# Substitutions in a nanobody modelled against a bacterial anti-sigma factor antagonist

The starting design was a 125-residue nanobody (VHH) that sat with its CDR3 loop along a strand of the target, a bacterial anti-sigma factor antagonist. All structures and effects described here were computed, not measured by experiment.

Target sequence: MSFHTTLKINQRTAIITLLGELDANSAPLFQKEIEKTVAVNPDKLVLMMQKLDYMSSAGLRVLIFAKQKMGANVDICMVGLQEQVIDTLNKTGCNQGVILLDEYVEEQVFSS

Starting nanobody: EVQLVESGGGVVQPGGSLRLSCAASGFTISKYSMYWYRQAAGIERELIAAITTDGKQRYVDSVKGRFTISRDNSENTMYLQMNSLRAEDTGLYYCARPKYPGFFYEGRLSYLGSWGQGTLVTVSS

Here is the predicted structure of the unmutated complex.
Amino acid sequence: MSFHTTLKINQRTAIITLLGELDANSAPLFQKEIEKTVAVNPDKLVLMMQKLDYMSSAGLRVLIFAKQKMGANVDICMVGLQEQVIDTLNKTGCNQGVILLDEYVEEQVFSS
Amino acid sequence: EVQLVESGGGVVQPGGSLRLSCAASGFTISKYSMYWYRQAAGIERELIAAITTDGKQRYVDSVKGRFTISRDNSENTMYLQMNSLRAEDTGLYYCARPKYPGFFYEGRLSYLGSWGQGTLVTVSS
Repeated sequence: MSFHTTLKINQRTAIITLLGELDANSAPLFQKEIEKTVAVNPDKLVLMMQKLDYMSSAGLRVLIFAKQKMGANVDICMVGLQEQVIDTLNKTGCNQGVILLDEYVEEQVFSS
Repeated sequence: EVQLVESGGGVVQPGGSLRLSCAASGFTISKYSMYWYRQAAGIERELIAAITTDGKQRYVDSVKGRFTISRDNSENTMYLQMNSLRAEDTGLYYCARPKYPGFFYEGRLSYLGSWGQGTLVTVSS
């Protein structure tokens, strides 16, 4: 399955969607979205991961980079994690302090 | 098997203090965020305090400044120090562990995987 990722900024919240397999070939795409997120200095990062089937060590390194660059003041949420991805995160401790959600309801953006 | 056993409840006068314990077995308490909930009669269980895997403490406004959550990893036990107790603190106090280690949960009951039987705290004059 092809990897796909998007970034949406909603006020002070960055939402990154991850679909497919996050491996050495696709990790640079995720890295680019994280770098854009760091540049806007959000209060919260939400990772939509319900359709993320696999994460390699290359993907984990991007998550570690994100945690380091954003620091303790930015809340990181992971949404809809599959068991195999949870297991990978637990083995490395990369999930420490991360908020785990089954679902995330995006609030409507008001233009006025 | 995962077990959580609360103790330390009792009858106390307003303004008094109690220390609750939550002894954990079947898992390492330091690997999980841990939670205290309480339940007054006829009401849903409510979150009162939480401690993260890295030791950060969170409290609801009604207990902030009066209650202190802590844990002793060598004893595999979590504590709740309750000071300046009020009549509205009366209830059954539960400790809880979430389904997965490492993560912090926002206090939704569906995220919790294991509960103790509870210890009763009665604050009466």

Residues are numbered sequentially along each chain, not by an antibody scheme. The backbone of binder G102 and F104 hydrogen-bonded to that of target G97, V98 and L100, while binder F103 nestled among target L81, L89, N95, V98 and L100. Binder Y100, P101, Y105, E106 and Y111 made flanking contacts. Each variant was built on and compared with the best design so far, called the template.

## S110→K

S110→K improved predicted binding and gave the new template. The CDR3 serine had made no lasting contact, whereas the longer, positively charged lysine reached target D102 and formed a salt bridge.

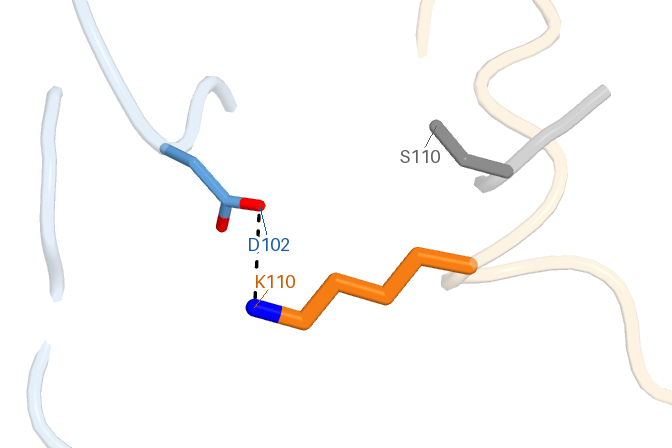
S110→K near target D102, with the old side chain in gray, the new one in orange and the target in blue. Dashes in these pictures mark polar contacts in a single prediction; only those that persist from model to model count as bonds in the text.

## R108→K

R108→K left predicted binding essentially unchanged and was not kept. The CDR3 arginine had grazed target L101, D102 and E103, and the lysine rested against D102. Both offered a positive charge to this acidic patch, which may explain the tie.

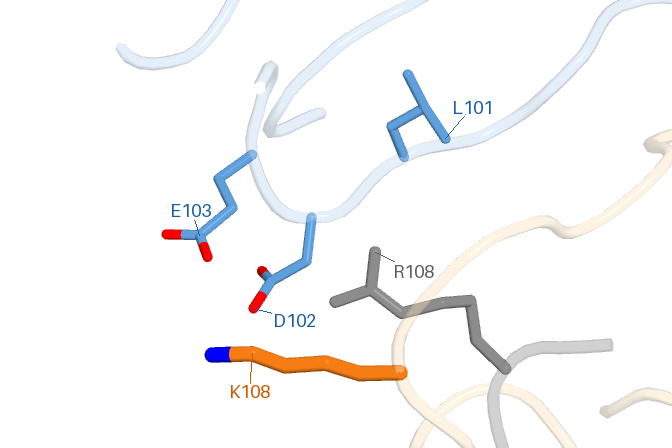
R108→K with target L101, D102 and E103.

## Y105→E

With Y105→E, computed binding went down. The CDR3 tyrosine had lain against target L100, and the variant could not be placed reliably. A charged carboxylate was probably a poor substitute for a ring beside leucine.

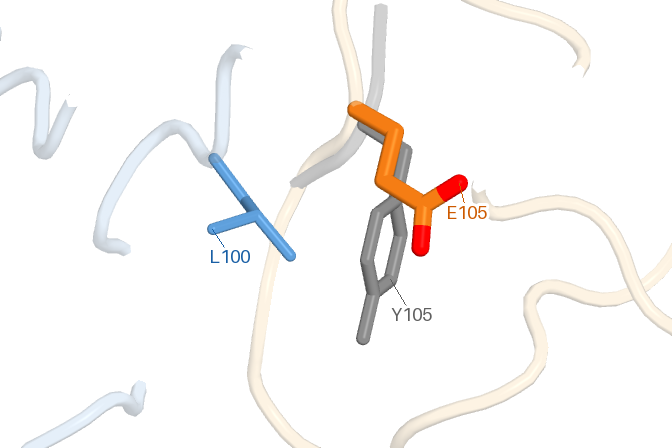
Y105→E beside target L100.

## D54→K

D54→K, in CDR2, made little difference to predicted binding, and the template stayed. The aspartate had lacked a stable contact, while the lysine touched target G97. Binder R108 gained a salt bridge to target D102, but binder K110 and Y111 stopped packing there, and binder K56 lost a hydrogen bond to the backbone of target A72. Gains and losses may have cancelled.

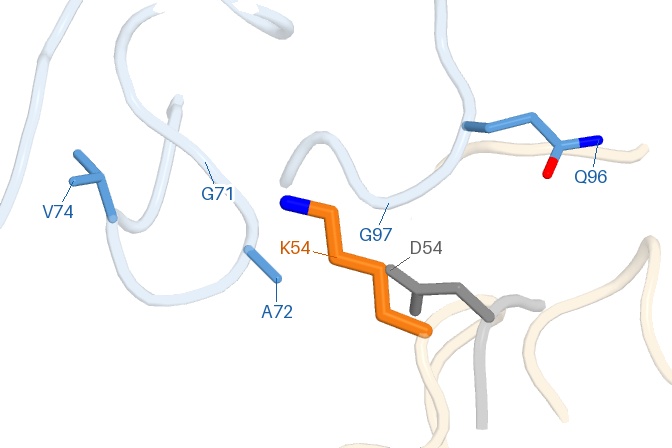
D54→K with target G71, A72, V74, Q96 and G97.

## Y105→R/Y111→H

Y105→R/Y111→H was a far poorer predicted binder. Both CDR3 tyrosines had leaned on target L100, and Y111 had also hydrogen-bonded to target D102. No dependable binding mode emerged, perhaps because less nonpolar surface covered the leucine, though neither substitution could be blamed alone.

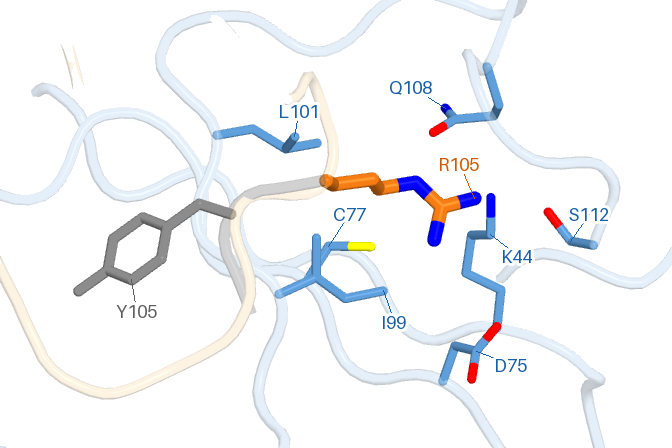
Y105→R, with the variant laid onto the template's pose, near target residues including K44, D75, I99 and L101.

## Q57→P/Y100→N

Computed binding went up with Q57→P/Y100→N, and both substitutions were carried forward. CDR2 position 57 had no persistent target contact before or after. In CDR3, Y100 had hydrogen-bonded to target E83 and touched I86, whereas the shorter asparagine lay against target N90 on the helix. Binder K110 and Y111 lost their packing against target D102. The new helix contact was a plausible cause, but an indirect effect of the proline could not be excluded.

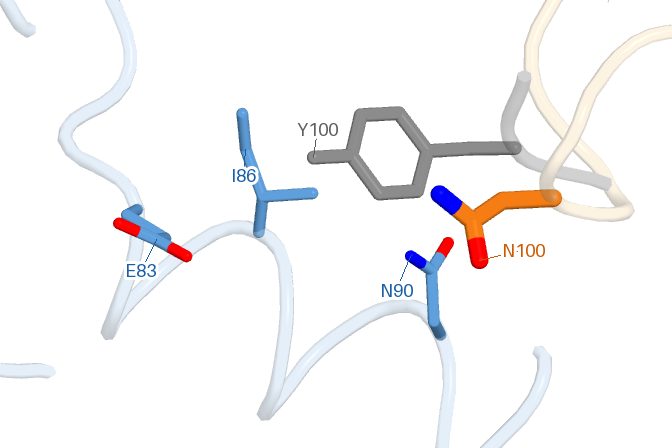
Y100→N with target E83, I86 and N90.

## R108→F

R108→F sharply reduced predicted binding. In this template the arginine lay against target D102 and formed a salt bridge with it. Phenylalanine cannot pair with a charge, a likely reason why the variant found no convincing position.

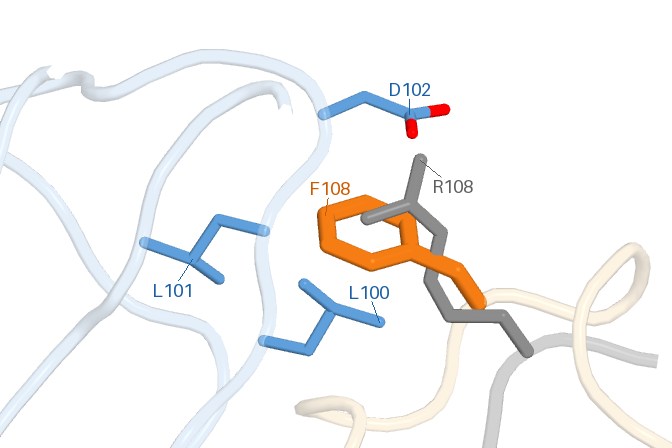
R108→F with target L100, L101 and D102.

## R108→W

R108→W was expected to reduce affinity greatly. Tryptophan also removed the charge that had paired with target D102, and the complex became uncertain. Together with the earlier tolerance of lysine, this suggested that the site needed positive charge more than bulk.

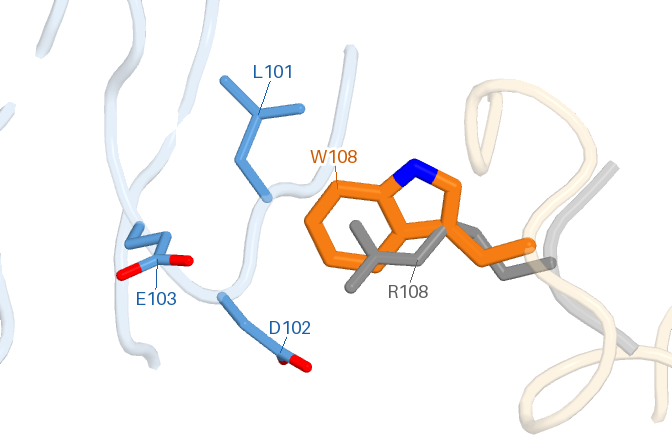
R108→W with target L101, D102 and E103.

## F104→S

F104→S gave a poorer predicted binder. The serine preserved this CDR3 position's backbone hydrogen bonds to target V98 and L100 and still touched I99, but presumably buried less nonpolar surface. Binder T53 and F103 lost contacts with target G97 and M78, respectively, although binder Y111 gained one with target L101.

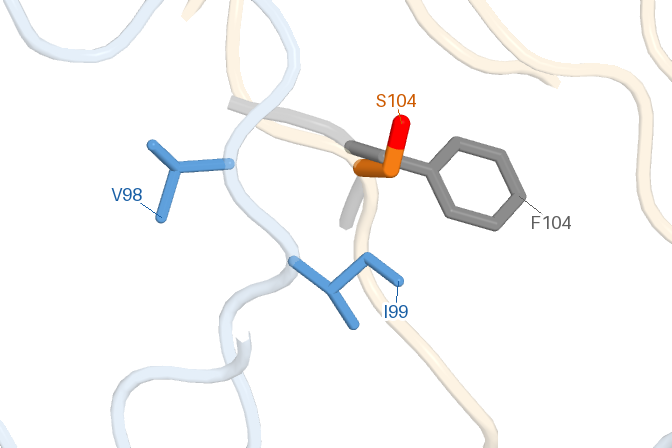
F104→S beside target V98 and I99.

## G102→N/Y111→L

Predicted binding was reduced by G102→N/Y111→L. The asparagine kept the glycine's backbone pairing with target G97 and added contacts with target N95 and Q96, and binder N100 and P101 gained contacts with target N90. However, the leucine only brushed target L100 and D102, where the tyrosine had packed and hydrogen-bonded. CDR2 also lost its hydrogen bond to target G97 and its salt bridges to target D75. The losses apparently outweighed the gains, but each substitution's share was unresolved.

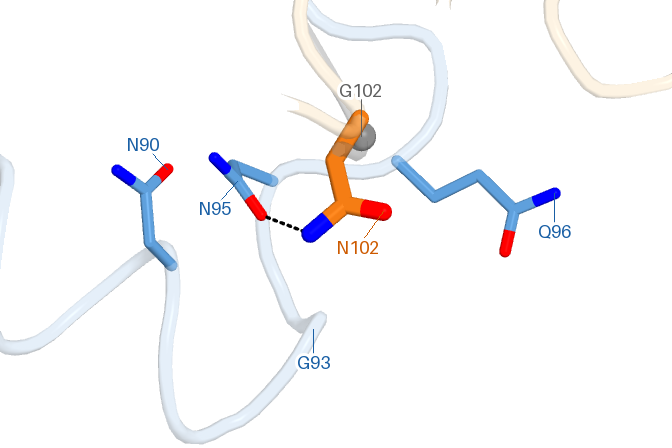
G102→N with target N90, G93, N95 and Q96.

## T53→I/K110→S

With T53→I/K110→S, computed binding went down steeply. The variant gave up both the hydrogen bond from CDR2 T53 to the backbone of target G97 and the salt bridge from binder K110 to target D102, and its placement was unreliable. Either loss could have contributed.

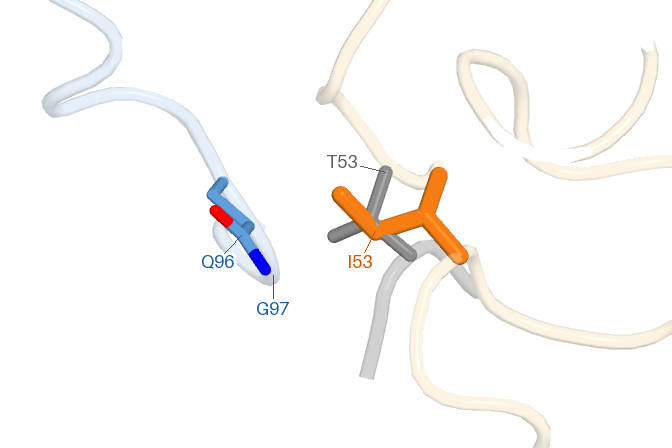
T53→I beside target Q96 and G97.

## D54→S/G102→I

D54→S/G102→I was a much poorer predicted binder. Binder D54 had only skimmed target G97, whereas binder G102 had paired with its backbone. The variant had no well-defined binding mode. A branched side chain may have crowded that pairing, although the isoleucine was not tested alone.

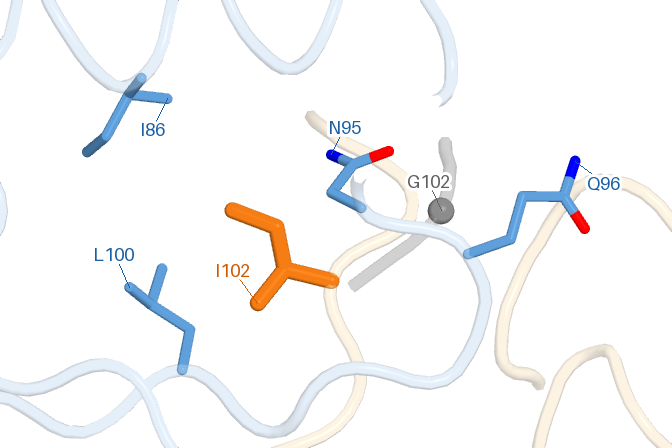
G102→I, with the variant laid onto the template's pose, near target I86, N95, Q96 and L100.

## P101→E

P101→E was expected to reduce affinity. The CDR3 proline had lightly touched target N90 and N95, and the glutamate bonded to N95 through its backbone. Nearby contacts were reshuffled: binder E106 gained a salt bridge to target K44, for example, while binder F103 and Y111 lost packing against target M78 and L100, respectively. These mixed changes did not clearly explain the result.

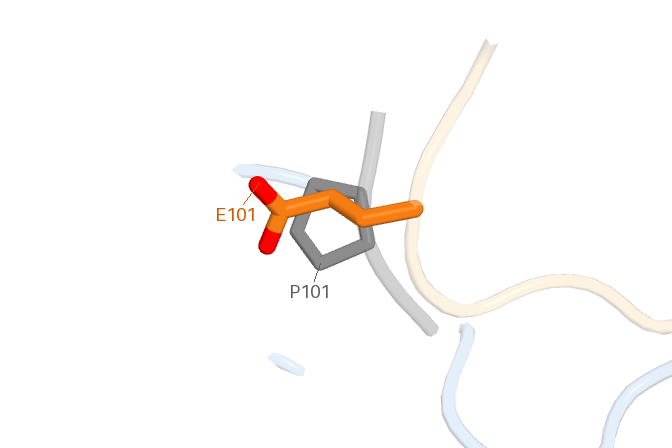
P101→E, with no target residue close enough to be drawn.

## Y105→S

Y105→S greatly improved predicted binding, and the variant became the template. The tyrosine had rested on target L100, yet the serine scarcely reached L100 or L101. The gains lay elsewhere: binder N100 hydrogen-bonded to target N90, and binder E106 met target F110. Binder T53 moved its hydrogen bond from target G97 to Q96, and binder K56 and R58 lost their salt bridges to target D75. The smaller side chain may have let the nanobody settle into a better fit.

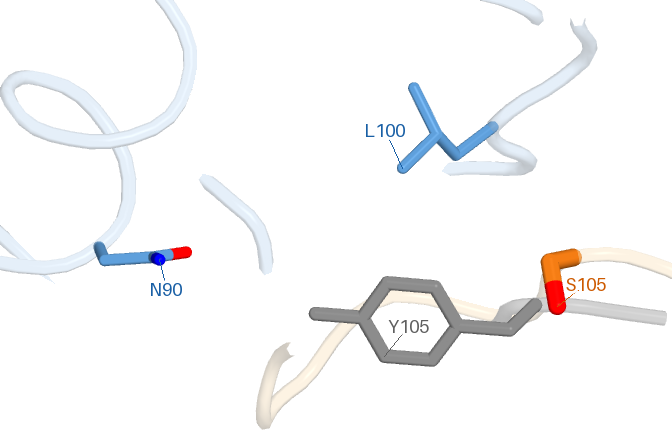
Y105→S with target N90 and L100.

## N100→S

N100→S strongly reduced predicted binding. The asparagine had packed against target N90 and hydrogen-bonded to it, and without it the nanobody could not be positioned with confidence. Serine, though polar, was probably too short to do the same.

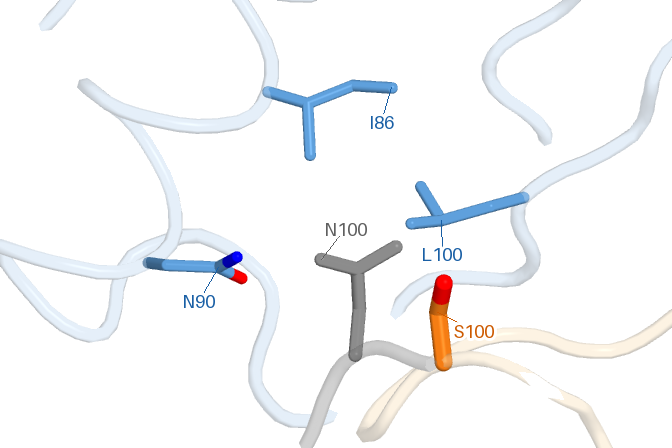
N100→S with target I86, N90 and L100.

## S105→Q

S105→Q produced a far poorer predicted binder. The serine had sat at the edge of contact with target L100 and L101, and glutamine left the complex ill-defined. Like glutamate, it may have added polar bulk without the packing that had made tyrosine tolerable.

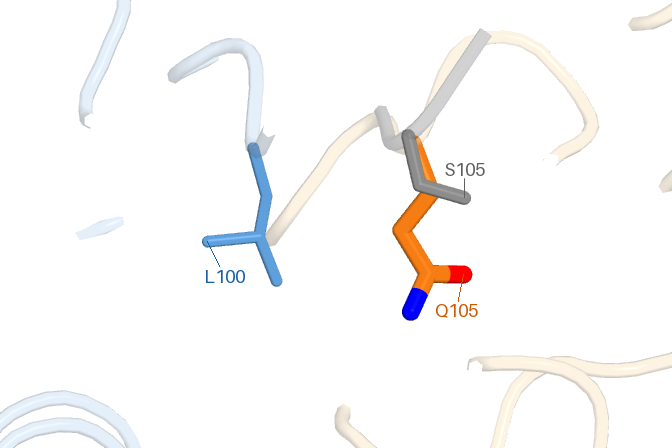
S105→Q beside target L100.

## G102→Q

G102→Q sent computed binding far down. The glycine had paired with the backbone of target G97, and no trustworthy arrangement was found for the variant. This single substitution supported the inference that a side chain here disturbed the fit of the loop.

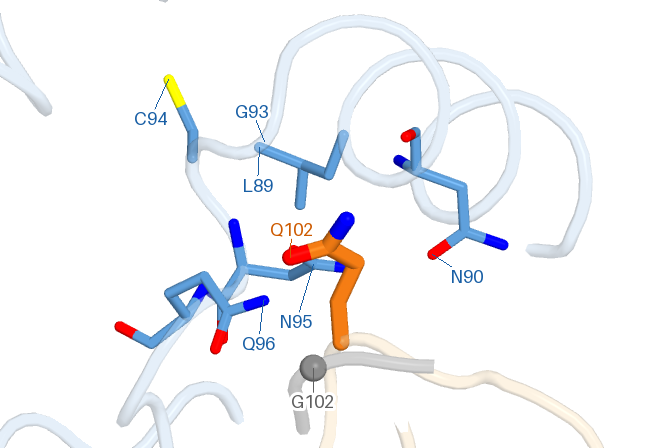
G102→Q, with the variant laid onto the template's pose, near target residues including L89, N90, N95 and Q96.

## Q57→P/Y100→N/Y105→S/S110→K

The best design of the series carried Q57→P/Y100→N/Y105→S/S110→K and was a far better predicted binder than the start.

Final sequence: EVQLVESGGGVVQPGGSLRLSCAASGFTISKYSMYWYRQAAGIERELIAAITTDGKPRYVDSVKGRFTISRDNSENTMYLQMNSLRAEDTGLYYCARPKNPGFFSEGRLKYLGSWGQGTLVTVSS

Its interface was modelled with confidence. CDR3 retained its backbone pairing with the target strand and reached from target N90 to E103. The target's C-terminal tail also lay against CDR2 and the framework: target F110 met binder L47, A50 and R58, while binder Y59, D61 and K64 hydrogen-bonded to target S111 or S112.

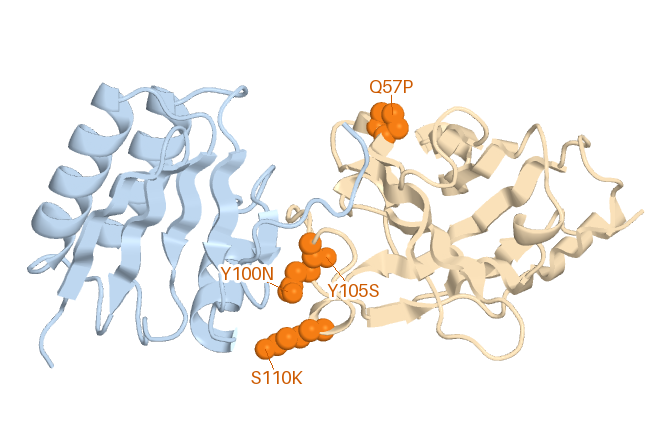
The final complex, with the target in pale blue, the binder in pale orange and the side chains that differ from the start as orange spheres.

## What the target wants from a binder

The predictions favored a CDR3 that paired its backbone with target G97, V98 and L100, with glycine at binder position 102 and phenylalanine at 104. Binder F103 occupied a largely hydrophobic patch but was never varied. On either side of this core, they favored asparagine at binder position 100, facing target N90, and a small serine at 105. Positive side chains at binder positions 108 and 110 suited the acidic region around target D102. Binder P101 was worth retaining, as probably were T53 and Y111, although these two were changed only alongside other substitutions.

The predictions disfavored aromatic residues at binder position 108, long polar or charged ones at 105, serine at 100 or 104, glutamate at 101 and every replacement tried for the glycine at 102.